# Side-chain replacements in an antibody Fv against a DUF4325 protein

The target is a DUF4325 domain-containing protein from Bacteroidota. Its site consists of two loops bearing hydrophobic side chains, bordered by helices with several charged residues.

Target sequence: MSTIIIREIIKGDIAVSTSDGDLIHDLITDYLKKNETVAVDFEGISIMTTAFLNAAIGQLYSNPTYSDDFLNKYLNLKNVAKEDRILFSEVVKRAKEYFRDKDRFEDSTNSIINGD

Starting Fv: VH: EVQLLESGGGLVQPGGSLRLSCAASGFTFSKSLMSWVRQAPGKGLEWVSSISSDQGRTYYADSVKGRFTISRDNSKNTLYLQMNSLRAEDTAVYYCARSEIDPHDSDLGMKVWGQGTTVTVSS VL: QAVLTQPASLSASPGASASLTCTLRSGINVGLKNIYWYQQKPGSPPQYLLRYYSDSLKQQGSGVPSRFSGSKDASANAGILLISGLQSEDEADYYCMIYHNGDVVFGGGTKLTVL

Backbone model:
Amino acid sequence: MSTIIIREIIKGDIAVSTSDGDLIHDLITDYLKKNETVAVDFEGISIMTTAFLNAAIGQLYSNPTYSDDFLNKYLNLKNVAKEDRILFSEVVKRAKEYFRDKDRFEDSTNSIINGD
Amino acid sequence: EVQLLESGGGLVQPGGSLRLSCAASGFTFSKSLMSWVRQAPGKGLEWVSSISSDQGRTYYADSVKGRFTISRDNSKNTLYLQMNSLRAEDTAVYYCARSEIDPHDSDLGMKVWGQGTTVTVSS
Amino acid sequence: QAVLTQPASLSASPGASASLTCTLRSGINVGLKNIYWYQQKPGSPPQYLLRYYSDSLKQQGSGVPSRFSGSKDASANAGILLISGLQSEDEADYYCMIYHNGDVVFGGGTKLTVL
């Protein structure tokens, strides 16, 4: 399984800009388009905002190409700090509200982060 | 011009409470990570708390967890710090500071500081 | 063990250079951190000077003279603030800062005396 190391791609430990989020998103989609699994590694990220997460991850859940079941199988998030899990839940929830009204966001987030 | 103005400091007894405010102007308040940083007399800078622009993430120094609550009201361009169970070691000048969240630059330097408001905790 | 350690004081002559160090605790790799620097003069709030991650990812604060620069010493696990061409107005307290696990951490500060 290929791994995207965020701190190496954005060349730093501050994950807050949408432009950096878009870089991560584009790398993720390169794997997903080939039906290849990919891990996204948050190790060494000192601070993170929903602006970055919306761009990097939220866009996947707003895209009708990728079902929740597909993302659960092919996308793996590693080394997400416990305190940052709330940001992921909010980002996924808002992204899914753009397309539909169900509460599947929390189940998808837990599956990707590998639980609580 | 970009300005931050703290208020709400004063003299309070140990165990008491205060609420600090920081009025912001001259920038897009909702696109900021906002912080409280304090400085005890003759001492260095000590970070107290931060709140992200999205209001979903708050951060606290261990020394204040459970006693202090940071919040923001984006409609009023105002940052708050509710301080409960105050102790003598909380005596300091409290600064509010802004880090801009730029869509094209991942930099969180605290580039704008207020003049500070003084909190004195004494019997 | 403090997360960031700065020497309490440093003296240098006008026109010389001062190299201010900010050493990170064992287990925190300076190569993976943005190092932020602030100047504080008596009676005033701190002022942002610059941030340094690498030569390709750095920023000078608005209006901060180019004689202030950042770097890193990997073997010492330290961020470095270099002030060249020292002037009397550079006499101040200098703080380094990092973000770490969502927290903000300041060093203890260095009092720079220009004599």

Numbering runs sequentially along each chain, not by an antibody scheme. Binder residues are marked VH or VL, and unmarked residues belong to the target. Every structure and binding outcome here is computed rather than measured. Each candidate is made from the parent sequence, the best design so far, and compared with it.

## VH L33I

VH Leu33, in CDR-H1, grazes target Ile47. Note on L33I: predicted binding goes down sharply. No reliable pose emerges, so contacts cannot explain the drop, though isoleucine's branch beside the backbone may fit poorly.

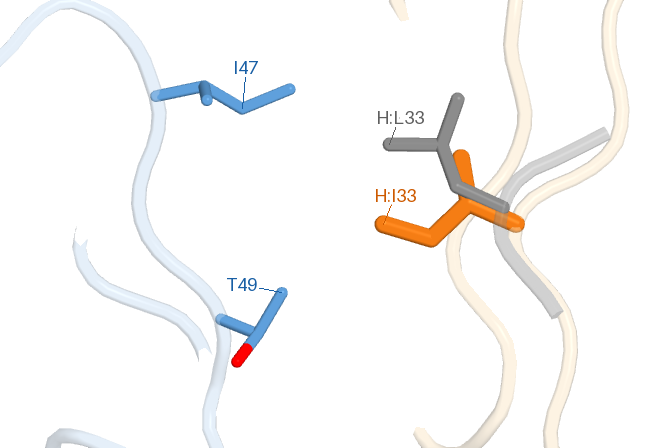
VH L33I overlaid on the parent pose near Ile47 and Thr49, with the old side chain gray, the new one orange and target residues blue. In every panel, a dashed line is a polar contact in that particular model; the discussion ignores those that don't recur across predictions.

## VH K31D/S53N/G56D

VH Lys31 in CDR-H1 and VH Ser53 and Gly56 in CDR-H2 make no lasting target contact. Predicted affinity following these replacements increases greatly, and this candidate becomes the parent sequence.

Of the new residues, only VH Asp56 reaches the target, brushing Thr50. VH Asp54 and Arg57 gain hydrogen bonds to the backbones of Ala51 and Met48, respectively, and VL Leu32 meets Gly44. CDR-H2 may be better seated, but no single replacement can be credited.

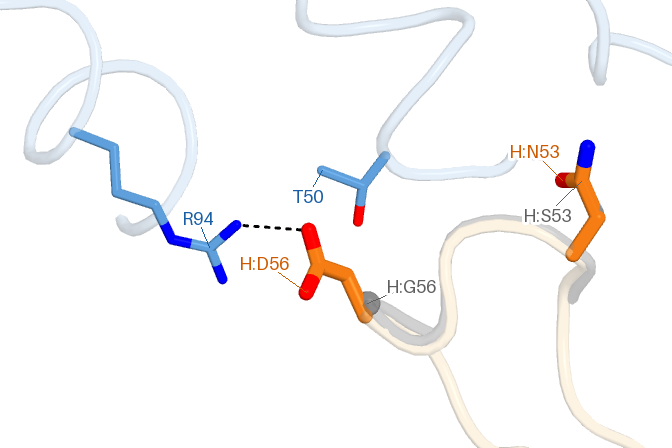
VH S53N/G56D near Thr50 and Arg94, with the old binder overlaid on the new pose.

## VL Y36F

VL Tyr36, in CDR-L1, lightly touches Ile14. By the model's reckoning, the Y36F variant is a weaker binder than the parent sequence. Phenylalanine rests against Ile14, but VL Leu32 loses Gly44 and VL Asn101 loses Glu83, despite gains elsewhere. The hydroxyl may help position the VL loops.

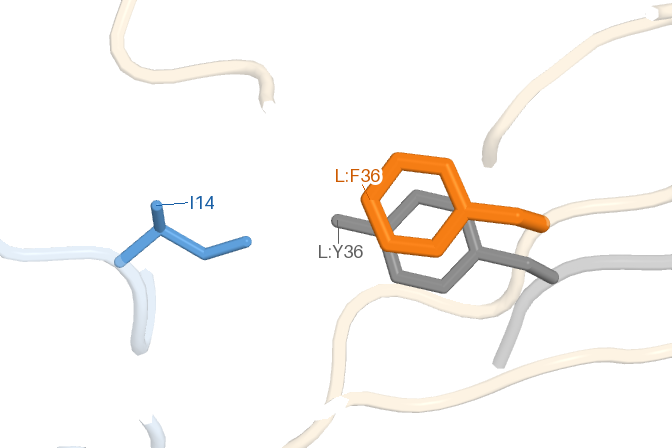
VL Y36F beside Ile14.

## VH P103Y / VL Y53G

VH Pro103, in CDR-H3, hydrogen-bonds to Ser19 through its backbone, while VL Tyr53, in CDR-L2, lies against Gly12. Note on this pair: modelled binding falls steeply. The complex cannot be placed reliably. Crowding in CDR-H3 or loss of the ring over Gly12 could be responsible.

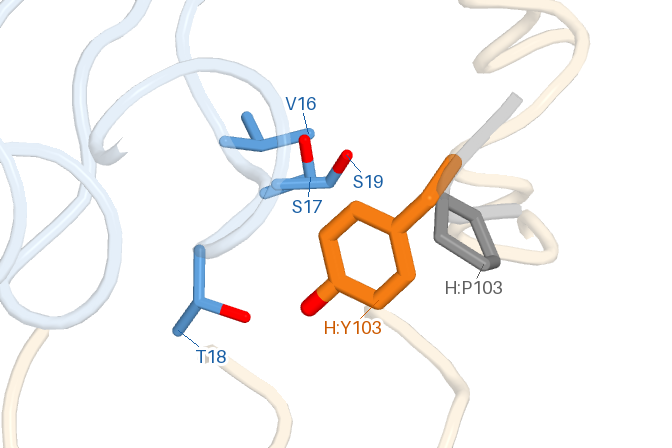
VH P103Y overlaid on the parent pose near Val16 through Ser19.

## VL K33N/Y53H

VL Lys33, in CDR-L1, hydrogen-bonds to Ser46, and VL Tyr53 covers Gly12. Expected affinity following K33N/Y53H decreases greatly. There is no dependable pose to inspect, but asparagine may fall short of Ser46, or histidine may cover Gly12 less well.

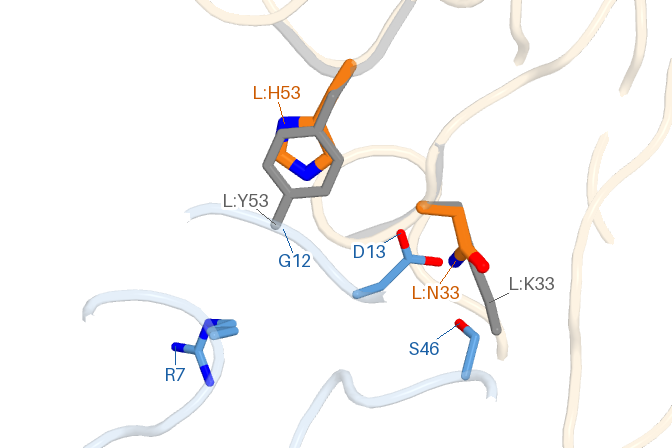
VL K33N/Y53H overlaid on the parent pose near Gly12, Asp13 and Ser46.

## VH L33F/D54G/S106R

VH Leu33 grazes Ile47, and VH Asp54 bonds to the Ala51 backbone. VH Ser106, in CDR-H3, touches Ile14 and hydrogen-bonds to Asp20. By the model's reckoning, this variant binds about as well as the parent sequence, which is retained.

VH Phe33 packs against Ile47, while VH Arg106 engages Ile10 and forms a salt bridge with Asp20. VH Gly54 loses its hold on the target, so gains and losses may cancel.

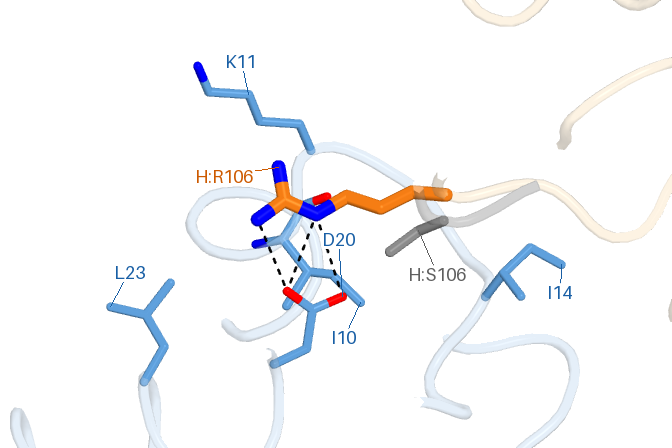
VH S106R near Ile10, Ile14 and Asp20.

## VH R57H/P103L / VL K33L

VH Arg57 forms a salt bridge with Asp84, bonds to the Met48 and Glu83 backbones, and leans on Leu87. VH Pro103 bonds to Ser19, and VL Lys33 to Ser46. Note on these replacements: predicted binding drops heavily. No credible pose results. Histidine lacks arginine's reach and dependable charge, a plausible cause that this combination cannot isolate.

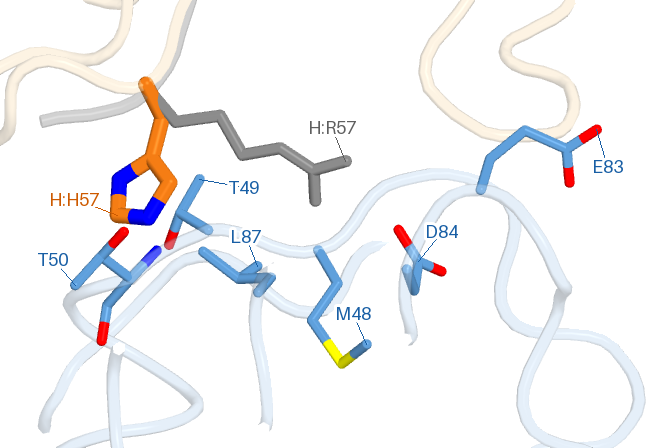
VH R57H overlaid on the parent pose near Met48, Glu83, Asp84 and Leu87.

## VH Y59L

VH Tyr59, in CDR-H2, lies against Ile47 and hydrogen-bonds to the Met48 backbone. Computed affinity following Y59L, with the parent sequence as reference, decreases. Leucine keeps Ile47 but cannot make the bond. The pose shifts and VH Leu108 loses Val16 and Ile47, suggesting that tyrosine helps orient the Fv.

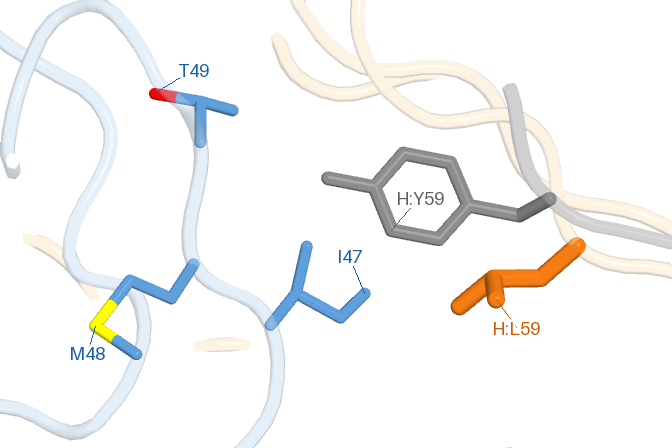
VH Y59L beside Ile47, Met48 and Thr49.

## VH S106Y / VL K33L/G102N

VH Ser106 contacts Ile14 and Asp20. VL Lys33 bonds to Ser46, as does VL Gly102 in CDR-L3, backbone to backbone. The model rates this variant a far weaker binder than the parent sequence. Its pose is unresolved; added bulk or disrupted bonding around Ser46 might be the cause.

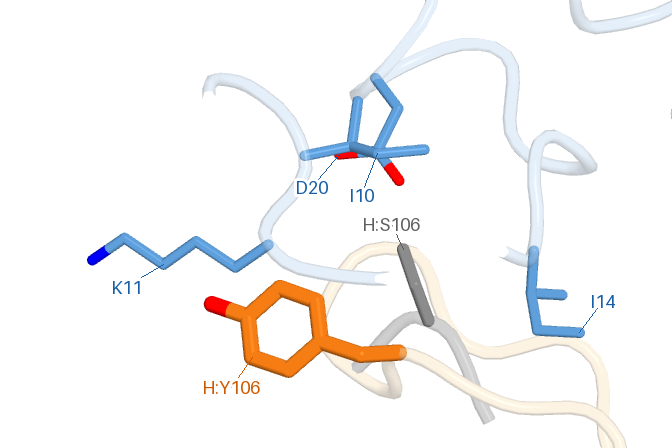
VH S106Y overlaid on the parent pose near Ile10, Ile14 and Asp20.

## VH D56N/Y59V / VL Y53H

VH Asp56 brushes Thr50, VH Tyr59 holds Ile47 and Met48, and VL Tyr53 covers Gly12. Note on this combination: predicted binding goes far down. VH Asn56 packs against Thr50 and VL His53 keeps Gly12, but VH Val59 makes no steady contact and VH Arg57 also releases Met48. Losing that grip seems a likely contributor.

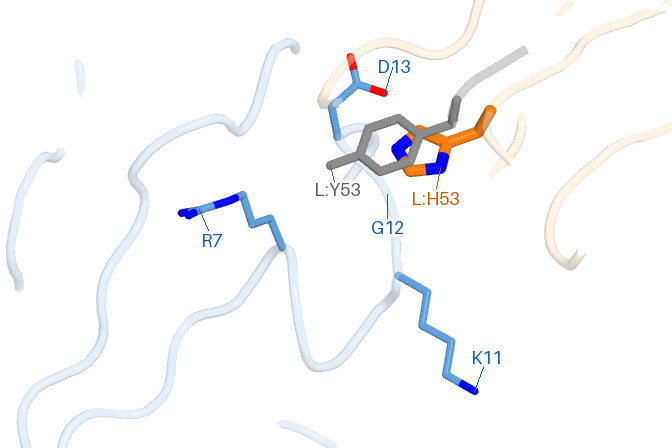
VL Y53H near Lys11, Gly12 and Asp13.

## VH P103A

VH Pro103 makes a backbone hydrogen bond to Ser19. Modelled affinity following P103A increases, making this the parent sequence. Alanine only skims Ser17, Ser19 and Asp20, while VH Ser106 gains Gly12 and VH Asp54 loses its Ala51 bond. These contacts offer no clear explanation; removing proline's constraint may let CDR-H3 settle.

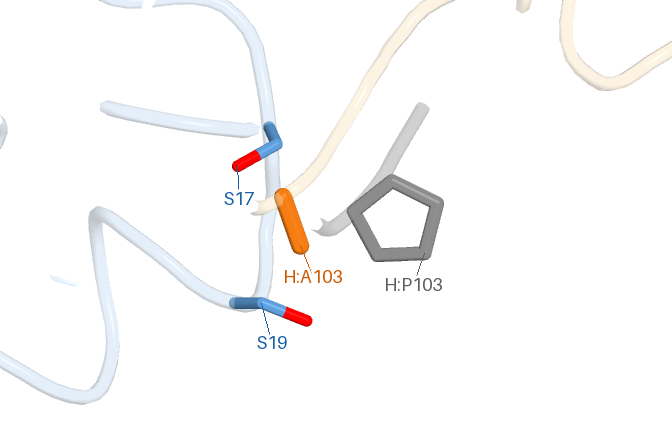
VH P103A beside Ser17 and Ser19.

## VH L108G

VH Leu108, in CDR-H3, nestles among Ile14, Val16 and Ile47. By the model's reckoning, the L108G variant is a much weaker binder than the parent sequence. Glycine retains just a faint touch on Ile14, probably leaving a hydrophobic gap between the target's two loops.

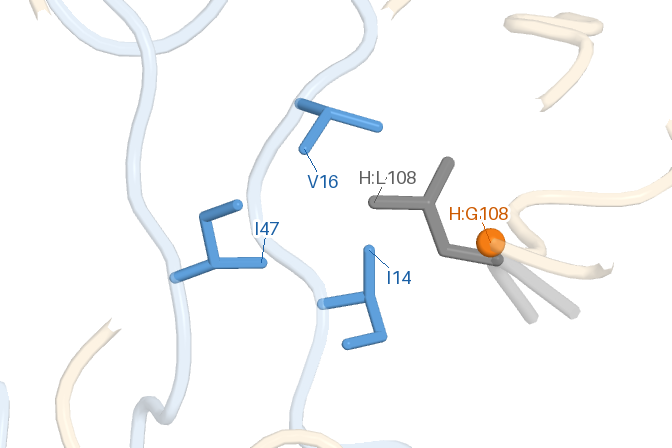
VH L108G among Ile14, Val16 and Ile47.

## VH I101Y / VL K33H

VH Ile101, in CDR-H3, rests on Val16 and Ser17, and VL Lys33 bonds to Ser46. Note on this pair: computed binding goes down. Histidine preserves the Ser46 bond, but tyrosine keeps only Val16, and VH Asp56 loses a salt bridge with Arg94. The larger ring may fit less snugly.

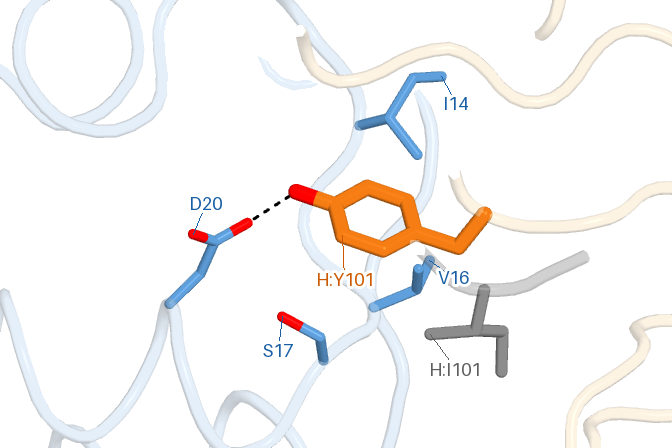
VH I101Y near Ile14, Val16, Ser17 and Asp20.

## VH L33F / VL L57V

VH Leu33 grazes Ile47, while VL Leu57, in CDR-L2, lies against Lys11. Predicted affinity following these replacements increases, and both enter the parent sequence. VH Phe33 now packs against Ile47, whereas VL Val57 hardly reaches Lys11. Fuller coverage of Ile47 is a plausible reason, although neither replacement is tested alone.

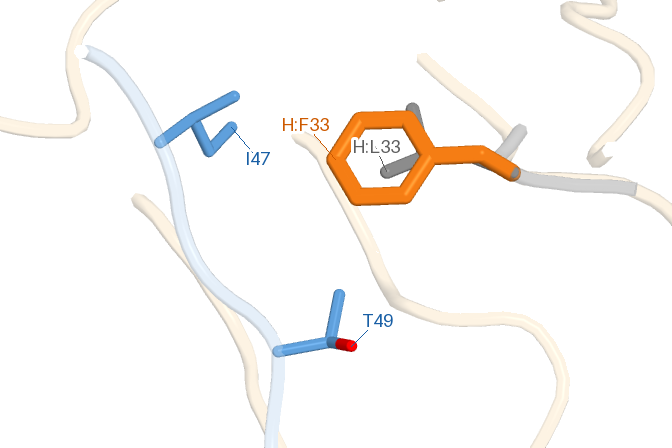
VH L33F beside Ile47 and Thr49.

## VH S106G

VH Ser106 now sits against Ile10 and Gly12 and hydrogen-bonds to the Asp13 and Ile14 backbones. The model makes S106G a far weaker binder than the parent sequence. The pose shifts, leaving glycine loosely near Met48, Thr49, Thr50 and Leu87. A side chain here apparently helps keep CDR-H3 in register.

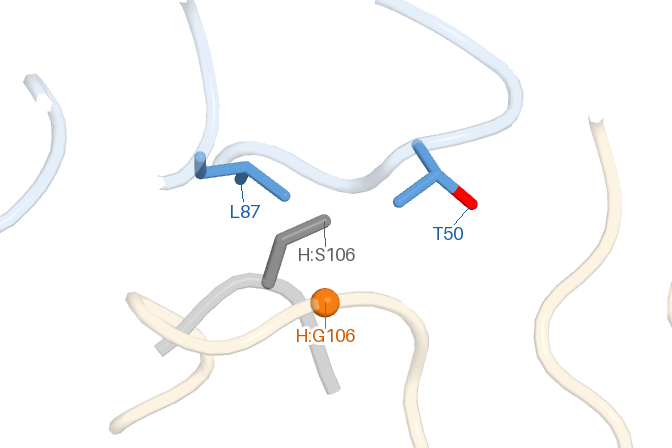
VH S106G near Thr50 and Leu87, with the old binder overlaid on the new pose.

## VH S106F / VL Y99I

VH Ser106 grips the stretch from Ile10 to Ile14. VL Tyr99, in CDR-L3, contacts Ile14 and Ile47, and its backbone bonds to Ser46. Note on this pair: expected binding falls sharply. VL Ile99 preserves those contacts, but VH Phe106 lies against Ser17 and Asp20, while VH Ile101 loses Ser17 and VH Leu108 loses Val16. The ring may displace its neighbours.

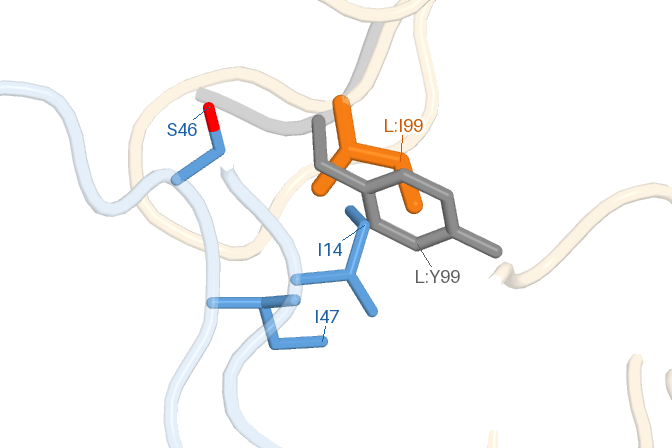
VL Y99I beside Ile14, Ser46 and Ile47.

## VH Y59F/S106I

VH Tyr59 engages Ile47 and Met48, and VH Ser106 bonds to Asp13 and Ile14. Predicted affinity following Y59F/S106I is roughly maintained, and the parent sequence stays. Phenylalanine keeps Ile47 without the Met48 bond, and isoleucine brushes Ile14, Val16, Ser17 and Asp20. Neither hydroxyl appears essential in this combination.

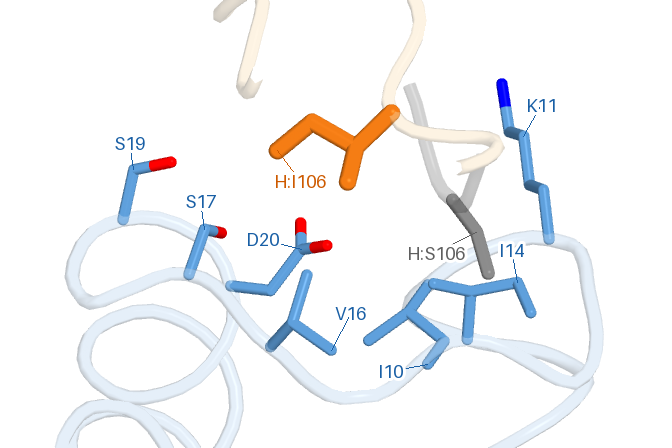
VH S106I near Ile14, Val16, Ser17 and Asp20.

## The design with VH K31D/L33F/S53N/G56D/P103A / VL L57V

This is the best design overall, with a confidently modelled interface and predicted binding far stronger than at the start.

Final Fv: VH: EVQLLESGGGLVQPGGSLRLSCAASGFTFSDSFMSWVRQAPGKGLEWVSSISNDQDRTYYADSVKGRFTISRDNSKNTLYLQMNSLRAEDTAVYYCARSEIDAHDSDLGMKVWGQGTTVTVSS VL: QAVLTQPASLSASPGASASLTCTLRSGINVGLKNIYWYQQKPGSPPQYLLRYYSDSVKQQGSGVPSRFSGSKDASANAGILLISGLQSEDEADYYCMIYHNGDVVFGGGTKLTVL

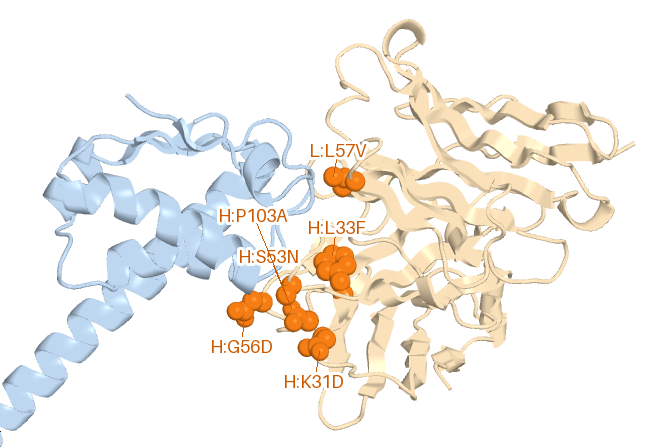
The final complex, with the target pale blue, the binder pale orange and side chains that differ from the start as orange spheres.

## What this target wants

The predictions favor hydrophobic coverage of Ile14, Val16 and Ile47, supplied by aliphatic VH Ile101 and Leu108 and by aromatic VH Phe33, VH Tyr59 and VL Tyr99. At VH position 59, the ring seems to matter more than the hydroxyl.

Around this core, the favored design pairs VH Arg57 with Asp84 and VH Asp56 with Arg94. VL Lys33 and the CDR-L3 backbone hydrogen-bond to Ser46, VL Asn34 bonds to Asp13, and VL Tyr53 covers Gly12. In CDR-H3, alanine suits VH position 103 and serine suits VH position 106, where arginine and isoleucine are tolerated alongside other replacements.

The predictions argue against glycine at VH positions 106 and 108, isoleucine at VH 33, leucine at VH 59 and phenylalanine at VL 36. Bulky residues at VH 103, aromatic rings at VH 106 and replacements of VL Lys33 or VL Tyr53 also look unfavorable, although that evidence comes only from combinations.